# Designing a minibinder against a DUF4440 domain

The target is a DUF4440 domain-containing protein from Actinomycetes.

Target sequence: MAQDRAGSGMSAGDVMDGGAVPHDGQTVETAAGEEIVRLHRIIERWLHGPAGEDDFEPFSDALASGFTMVVPDGALLDRERVVADVRAVRGSEPGLEIHIHDVAVVAADASVVVATYREEHRGSASDRSRHATVVFVRDEHALTGLRWRHLHETWAS

Starting binder sequence: SRAARRRRLIRRLRAAMPRIRREPRSAAGMSDEELREAFEEYLDRHEDLDNLSDEAVLAAFRFYLLYGA

In silico complex, binder last:
């Protein structure tokens, strides 16, 4: 369930531990952070291998219709291309760890959430970080209520 | 042998170089020698690619150039 918080705090009839009215316990920041981490654990598992098609399907399911991505190389790729590229590289990075840092929601409304984060890679041939901006669309049918609509990555250092 | 596989992979890379240069921007400015050296470094740093087909190894290298992983 998506919490609709158009920037105003909610009044609580609930005397729980510090929230005004916690209902499902989730802020937009929490949902974005959980979705970012969730997808990167799926990617990490896929790149580690061994893995089957059931391990891949959650990756492609996370991406909204019309998903596009700018990769650190600078290329703009569509959903079909990103799905095909990731599918082709199962097991290619068995030692890779992906660590997510500094998640921040920079804009949100009833339909869209925009967040930034830093993505650190460890255990690969090149232990690099990248800054990312993600545009999510809200979708009640998505596991976390969010689907990836656009991703822009650039090298952090 | 691993040496024979490595030589075969380098031959496959050479056939694919024009295509590789068109896609990742980082590769567009590389000479044949620079691209070969980058691929050899990639192979040296990846401990166990034996479970991947030659085609999958090349796909993984192209993915690395484009996505950074």
């Amino acid at each position: 369930m998506a919490q609709d918080r158009a920037g105003s705090g909610m009044s609580a009839g609930d005397v729980m531990d510090g929230g005004a009215v916690p209902h499902d316990g989730q802020t937009v920041e929490t949902a974005a952070g959980e979705e970012i981490v969730r997808l990167h654990r799926i990617i990490e598992r896929w790149l580690h291998g061994p893995a089957g098609e059931d391990d891949f399907e959650p990756f492609s399911d996370a991406l909204a219709s019309g998903f596009t991505m700018v990769v650190p190389d600078g290329a703009l790729l569509d959903r079909e291309r990103v799905v095909a590229d990731v599918r082709a590289v199962r097991g290619s990075e068995p030692g890779l760890e992906i660590h997510i840092h500094d998640v921040a929601v920079v804009a949100a409304d009833a339909s869209v959430v925009v967040a930034t984060y830093r993505e650190e890679h460890r255990g690969s041939a090149s232990d690099r970080s990248r800054h990312a901006t993600v545009v999510f669309v809200r979708d009640e049918h998505a596991l976390t209520g969010l689907r990836w609509r656009h991703l822009h990555e650039t090298w952090a250092s | 042998s691993r040496a024979a596989r490595r030589r075969r992979l380098i031959r496959r890379l050479r056939a694919a170089m024009p295509r590789i240069r068109r896609e990742p921007r980082s590769a567009a400015g590389m000479s044949d020698e620079e691209l070969r050296e980058a691929f050899e470094e990639y192979l040296d740093r990846h401990e166990d690619l034996d479970n991947l087909s030659d085609e999958a190894v090349l796909a993984a290298f192209r993915f690395y150039l484009l996505y950074g992983a």

All structures and binding effects here are computed rather than measured, so they may be mistaken.

## Helix 3 and the turn after helix 1

Problem 1. After the F63L substitution in the binder's helix 3, does predicted binding go down?

Solution. Yes, it falls sharply. The binder's Phe63 lies against Asp85, Val86 and Val89 on a target helix, whereas the leucine variant cannot be placed on the target with confidence. Leucine is also hydrophobic, so the site probably needs the broad, flat shape of the phenyl ring. The starting sequence remains the working design.

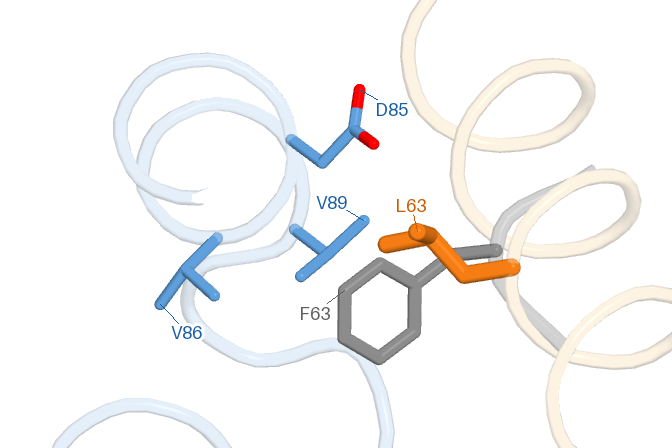
F63L laid onto the earlier design's pose near target Asp85, Val86 and Val89, with the old side chain gray, the new one orange and target residues blue. Only one of the repeated predictions is pictured each time, with dashes for its possible hydrogen bonds; the text follows the consensus of the predictions, so the two can differ.

Problem 2. If you tried P24V, in the loop after the binder's helix 1, what would you anticipate?

Solution. A predicted improvement. Proline and valine both merely graze the target's Asp73, but their neighbors change. The binder's Arg25 now packs against target Ala75, and its Leu66 against target Leu77. Binder Glu23 trades a salt bridge with target Arg81 for a hydrogen bond from its own backbone. Replacing rigid proline with another compact residue may let the loop settle better. P24V joins the working design.

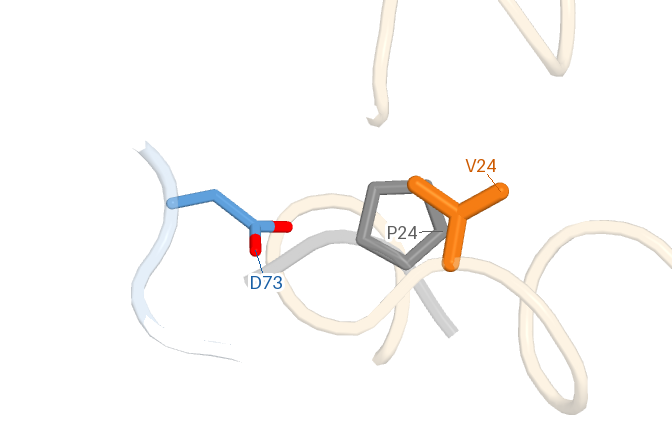
P24V beside target Asp73.

Problem 3. Does the V24H variant gain or lose affinity?

Solution. It is predicted to lose a great deal. His24 brushes the target's Asp73 and Arg81. The binder gains hydrogen bonds from Arg25 and Leu66 to the backbone of target Gly74 and Asp73, respectively. However, it loses Glu23's bond to Arg81 and Arg25's packing on Ala75. The bulkier ring may disturb the loop, though these exchanges hardly explain so large a drop. Val24 stays.

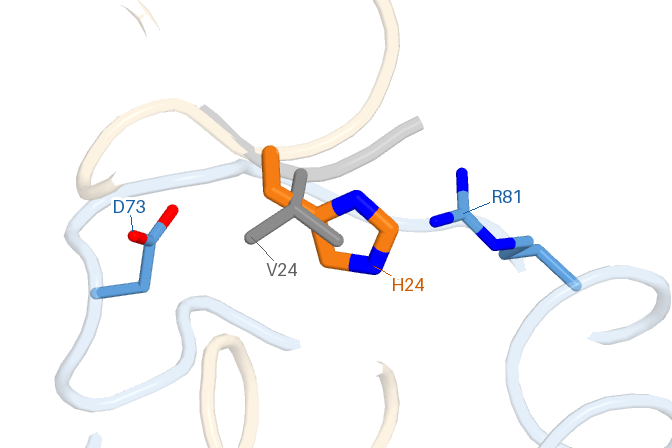
V24H with target Asp73 and Arg81.

Problem 4. What is V24W likely to do to binding?

Solution. It is expected to diminish it severely. Valine makes only glancing contact with the target's Asp73, and with tryptophan no reliable binding arrangement emerges. Together with the histidine result, this suggests that the turn tolerates large rings poorly. The working design keeps valine.

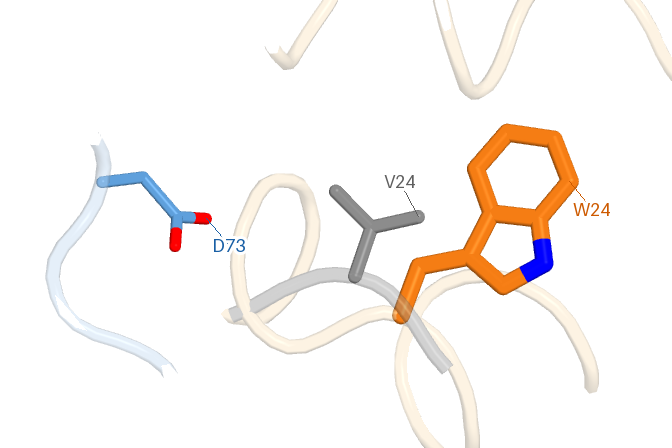
V24W laid onto the earlier design's pose, beside target Asp73.

Problem 5. Pick the word for binding after E23Y, at the end of the binder's helix 1: stronger or weaker?

Solution. Weaker, by prediction. Tyr23 keeps the backbone hydrogen bond to the target's Arg81 and also packs against it, while binder Tyr64 gains contact with target Ala125. Nothing is visibly lost, so the contacts do not explain the decline. A flexible polar side chain may simply suit this spot better than a ring. Glu23 stays.

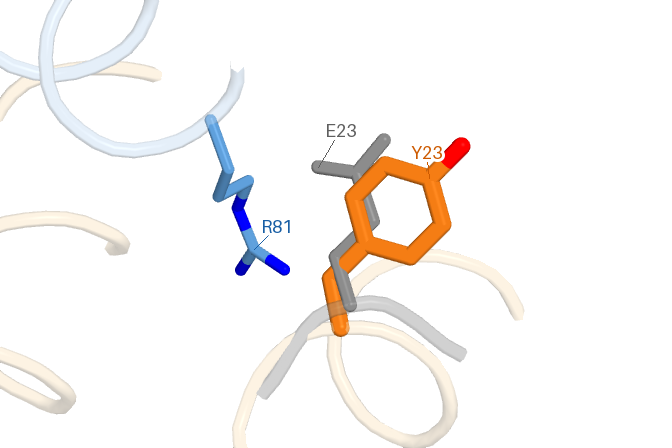
E23Y next to target Arg81.

## The C-terminal tail and helix 3

Problem 6. Is A69T, at the binder's C-terminus, worse at binding than the working design?

Solution. No, it is predicted to be about equivalent. Ala69 only skims the target's Glu93, His121 and Arg130. Threonine packs against Glu93 and His121 and hydrogen-bonds to His121 and Arg130. Polar groups must shed water to form such bonds, a cost that may cancel the benefit. The substitution is not carried forward.

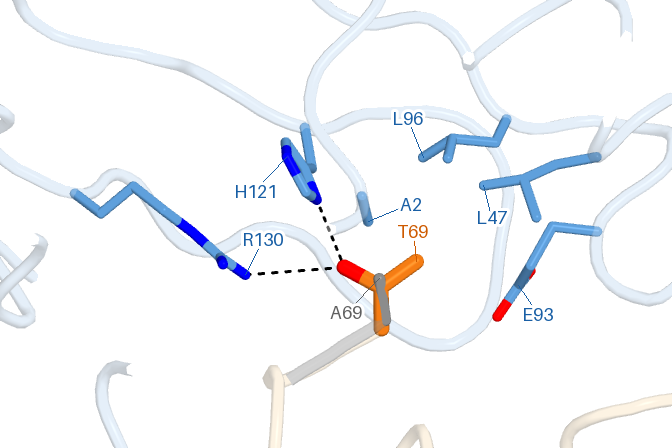
A69T among target residues including Glu93, His121 and Arg130.

Problem 7. After Y67A in the binder's helix 3, does predicted binding go down?

Solution. Yes, it does. Tyr67 rests on the target's Met69, Val71, Leu77 and Asp85 and hydrogen-bonds to Asp85. Alanine keeps only the backbone bond to target Arg130. Nearby, binder Leu66 leaves target Leu77 and binder Gly68 loses its bond to Arg130, while the contacts of Glu23 and Arg25 rearrange. Uncovering the largely hydrophobic patch beneath the ring is the likely cost, and Tyr67 stays.

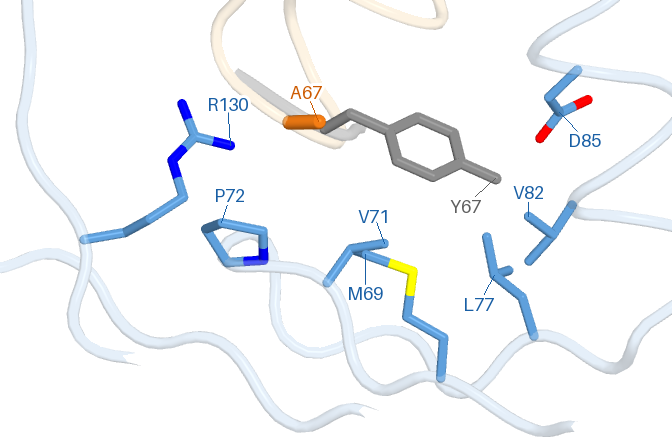
Y67A with target residues including Met69, Val71, Leu77, Asp85 and Arg130.

Problem 8. If you tried F63H in the binder, what would you anticipate?

Solution. A steep predicted decline. Histidine still meets the target's Asp85 and Val89 but loses the contact that phenylalanine makes with Val86. Its smaller, polar ring is probably a poor cover for the valines, so aromatic character alone seems insufficient. Phe63 is retained.

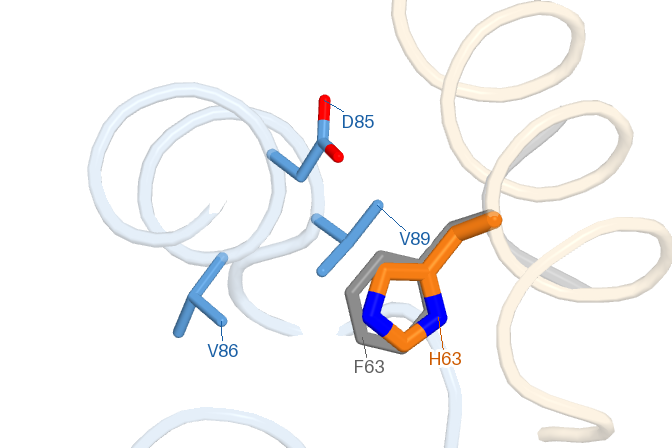
F63H against target Asp85, Val86 and Val89.

Problem 9. Does A60F, also in the binder's helix 3, gain or lose affinity?

Solution. It loses heavily in the prediction. Ala60 sits just within reach of the target's Val89 and Ser92, and the phenylalanine variant has no dependable modelled placement. A light contact need not mean spare room: the ring may crowd the target or the binder's own helices. Ala60 stays.

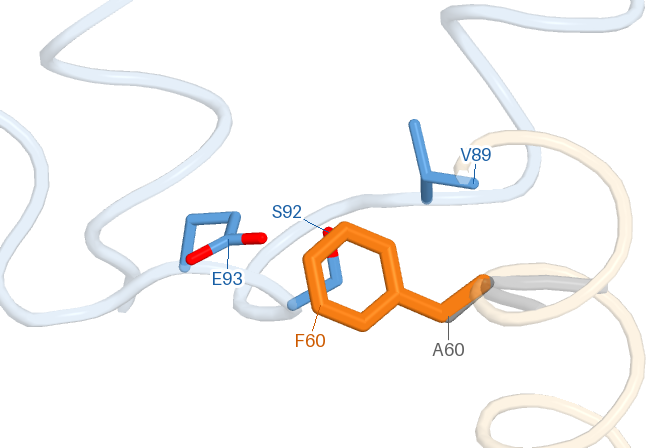
A60F laid onto the earlier design's pose, near target Val89, Ser92 and Glu93.

Problem 10. What is Y67R likely to do to binding?

Solution. It is expected to diminish it greatly. The tyrosine's packing and its bond to the target's Asp85 give way to a complex too uncertain to interpret. Arginine could in principle pair with Asp85, but it would bring charge to the nonpolar surface of target Met69, Val71 and Leu77. That may be why it fares worse than alanine. The working design is unchanged.

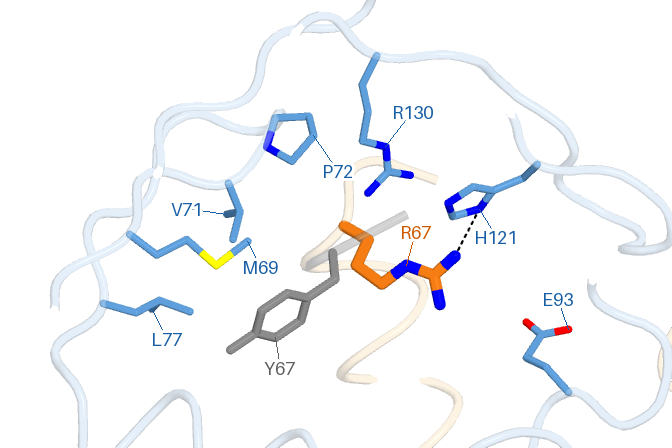
Y67R with target residues including Met69, Val71, Leu77 and Arg130.

Problem 11. Pick the word for the F63W variant's binding: stronger or weaker?

Solution. Much weaker, as modelled. Tryptophan packs on the target's Asp85, Val86 and Val89 just as phenylalanine does, so the contacts leave the loss unexplained. Since leucine, histidine and tryptophan all do badly, the position appears to demand a close match in size, shape and hydrophobicity. Phe63 remains.

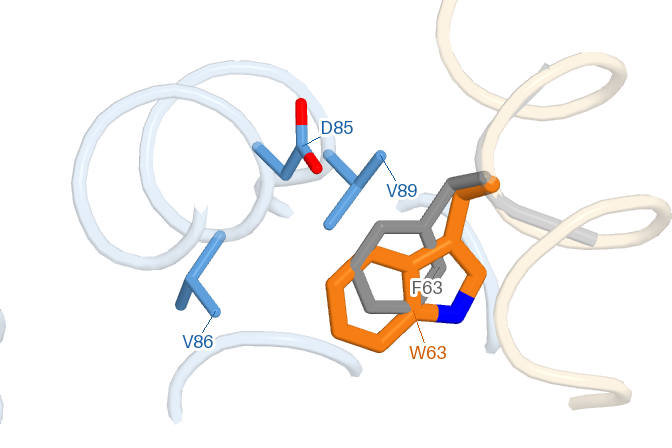
F63W against target Asp85, Val86 and Val89.

## The loops and the end of helix 1

Problem 12. Is L52A, in the loop before the binder's helix 3, worse at binding than the working design?

Solution. Yes, it is predicted to be worse. Leu52 leans on Ser92 in a target loop, while alanine makes no lasting contact with the target. Leucine's length probably supplies useful packing here, and it may also brace the binder's own loop. Leu52 is kept.

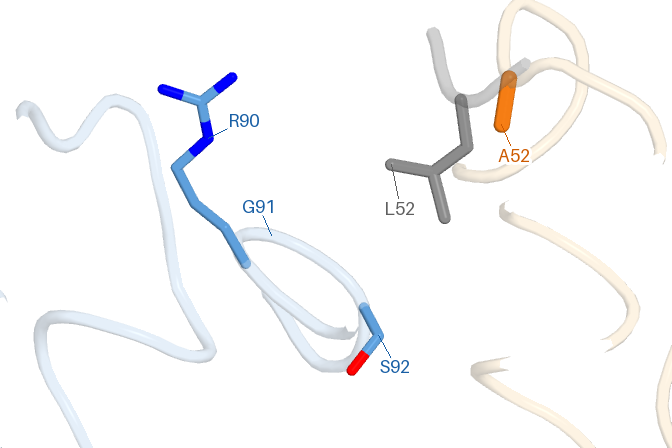
L52A beside target Arg90, Gly91 and Ser92.

Problem 13. After A69H in the binder, does predicted binding go down?

Solution. No, it stays roughly level. Where alanine only skims the target, histidine packs against its Leu47 and His121. As with threonine, a polar side chain adds contact without a clear gain, perhaps because partly burying it offsets the packing. The substitution is set aside.

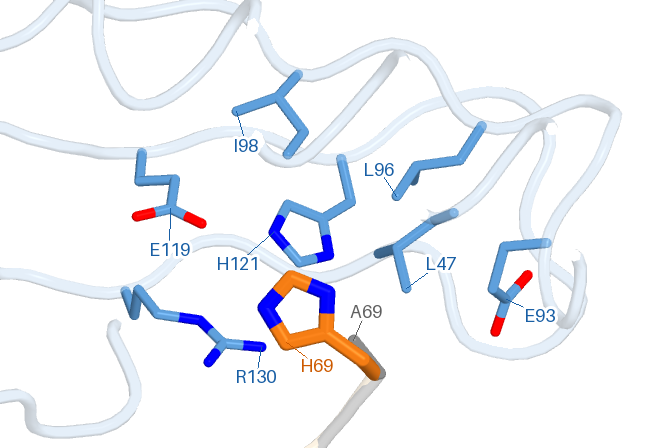
A69H among target residues including Leu47, Glu93, His121 and Arg130.

Problem 14. If you tried E23Q in the binder, what would you anticipate?

Solution. Essentially no predicted change. Gln23 preserves the backbone hydrogen bond to the target's Arg81, and binder Leu66 gains a backbone-to-backbone bond with target Asp73. The negative charge thus seems dispensable, which suggests that the tyrosine variant's loss owes more to bulk or shape. The working design keeps Glu23.

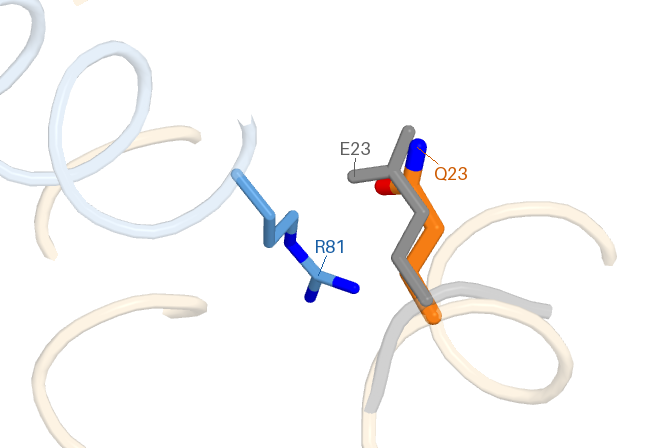
E23Q next to target Arg81.

Problem 15. Does the A69V variant gain or lose affinity?

Solution. It gains predicted affinity. Valine turns alanine's faint contact with the target's His121 into packing. Binder Leu66 also forms the backbone bond with target Asp73, but V24H and E23Q have that bond without improving. Valine is shaped like threonine with a methyl in place of the hydroxyl, so its advantage plausibly comes from packing with no polar group to bury. A69V joins the working design.

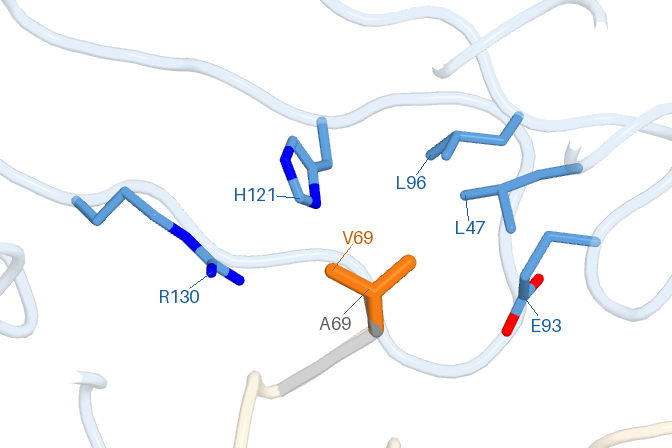
A69V among target Leu47, Glu93, Leu96, His121 and Arg130.

Problem 16. What is R25N, in the loop after the binder's helix 1, likely to do to binding?

Solution. Little or nothing, by prediction. Like Arg25, asparagine packs on the target's Asp73 and bonds to it through its own backbone. It loses the hydrogen bond to Asp73's backbone and the packing on target Gly74 and Ala75. Meanwhile, binder Glu23 swaps its backbone bond to target Arg81 for packing and a salt bridge. Either this compensates or arginine's extra reach matters little. Arg25 stays.

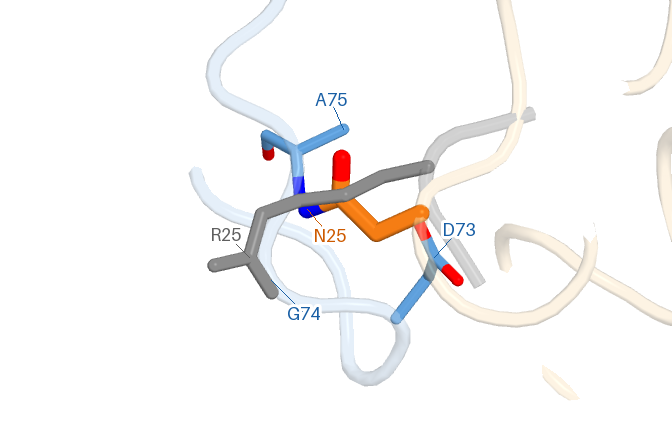
R25N with target Asp73, Gly74 and Ala75.

## The whole interface

The best design carries P24V+A69V. It is predicted to bind far better than the starting design, and its interface is modelled with confidence.

Final binder sequence: SRAARRRRLIRRLRAAMPRIRREVRSAAGMSDEELREAFEEYLDRHEDLDNLSDEAVLAAFRFYLLYGV

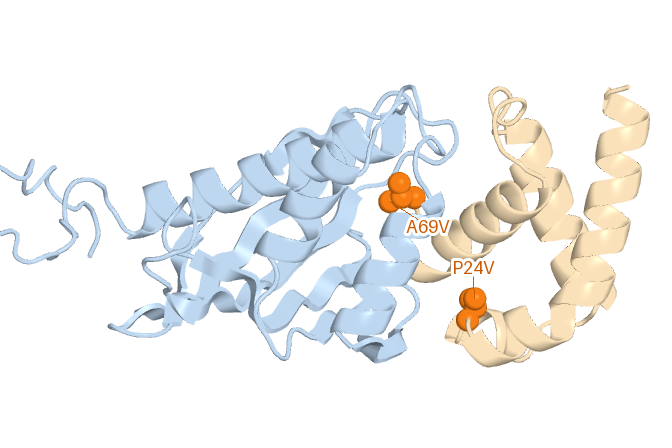
The final complex, with the target pale blue, the binder pale orange and the side chains that differ from the start as orange spheres.

The predictions favor an interface built around the aromatic residues of the binder's helix 3. Position 63 calls for phenylalanine against target Asp85, Val86 and Val89. Position 67 calls for tyrosine, which covers target Met69, Val71 and Leu77 and hydrogen-bonds to Asp85.

Around this core, they favor nonpolar side chains of modest size: valine at binder position 24, leucine at 52 against target Ser92, and valine at 69 against target His121. Binder positions 23 and 25 keep backbone contacts with target Arg81 and Asp73 when changed to glutamine and asparagine, respectively, and neither appears to need its charge on its own.

They disfavor the rings tried at binder positions 23, 24 and 60, every tested replacement of Phe63, arginine at 67, and trimming Leu52 or Tyr67 to alanine. Extra hydrogen bonds alone bring no dependable predicted gain, so well-fitted packing looks like the better guide on this target.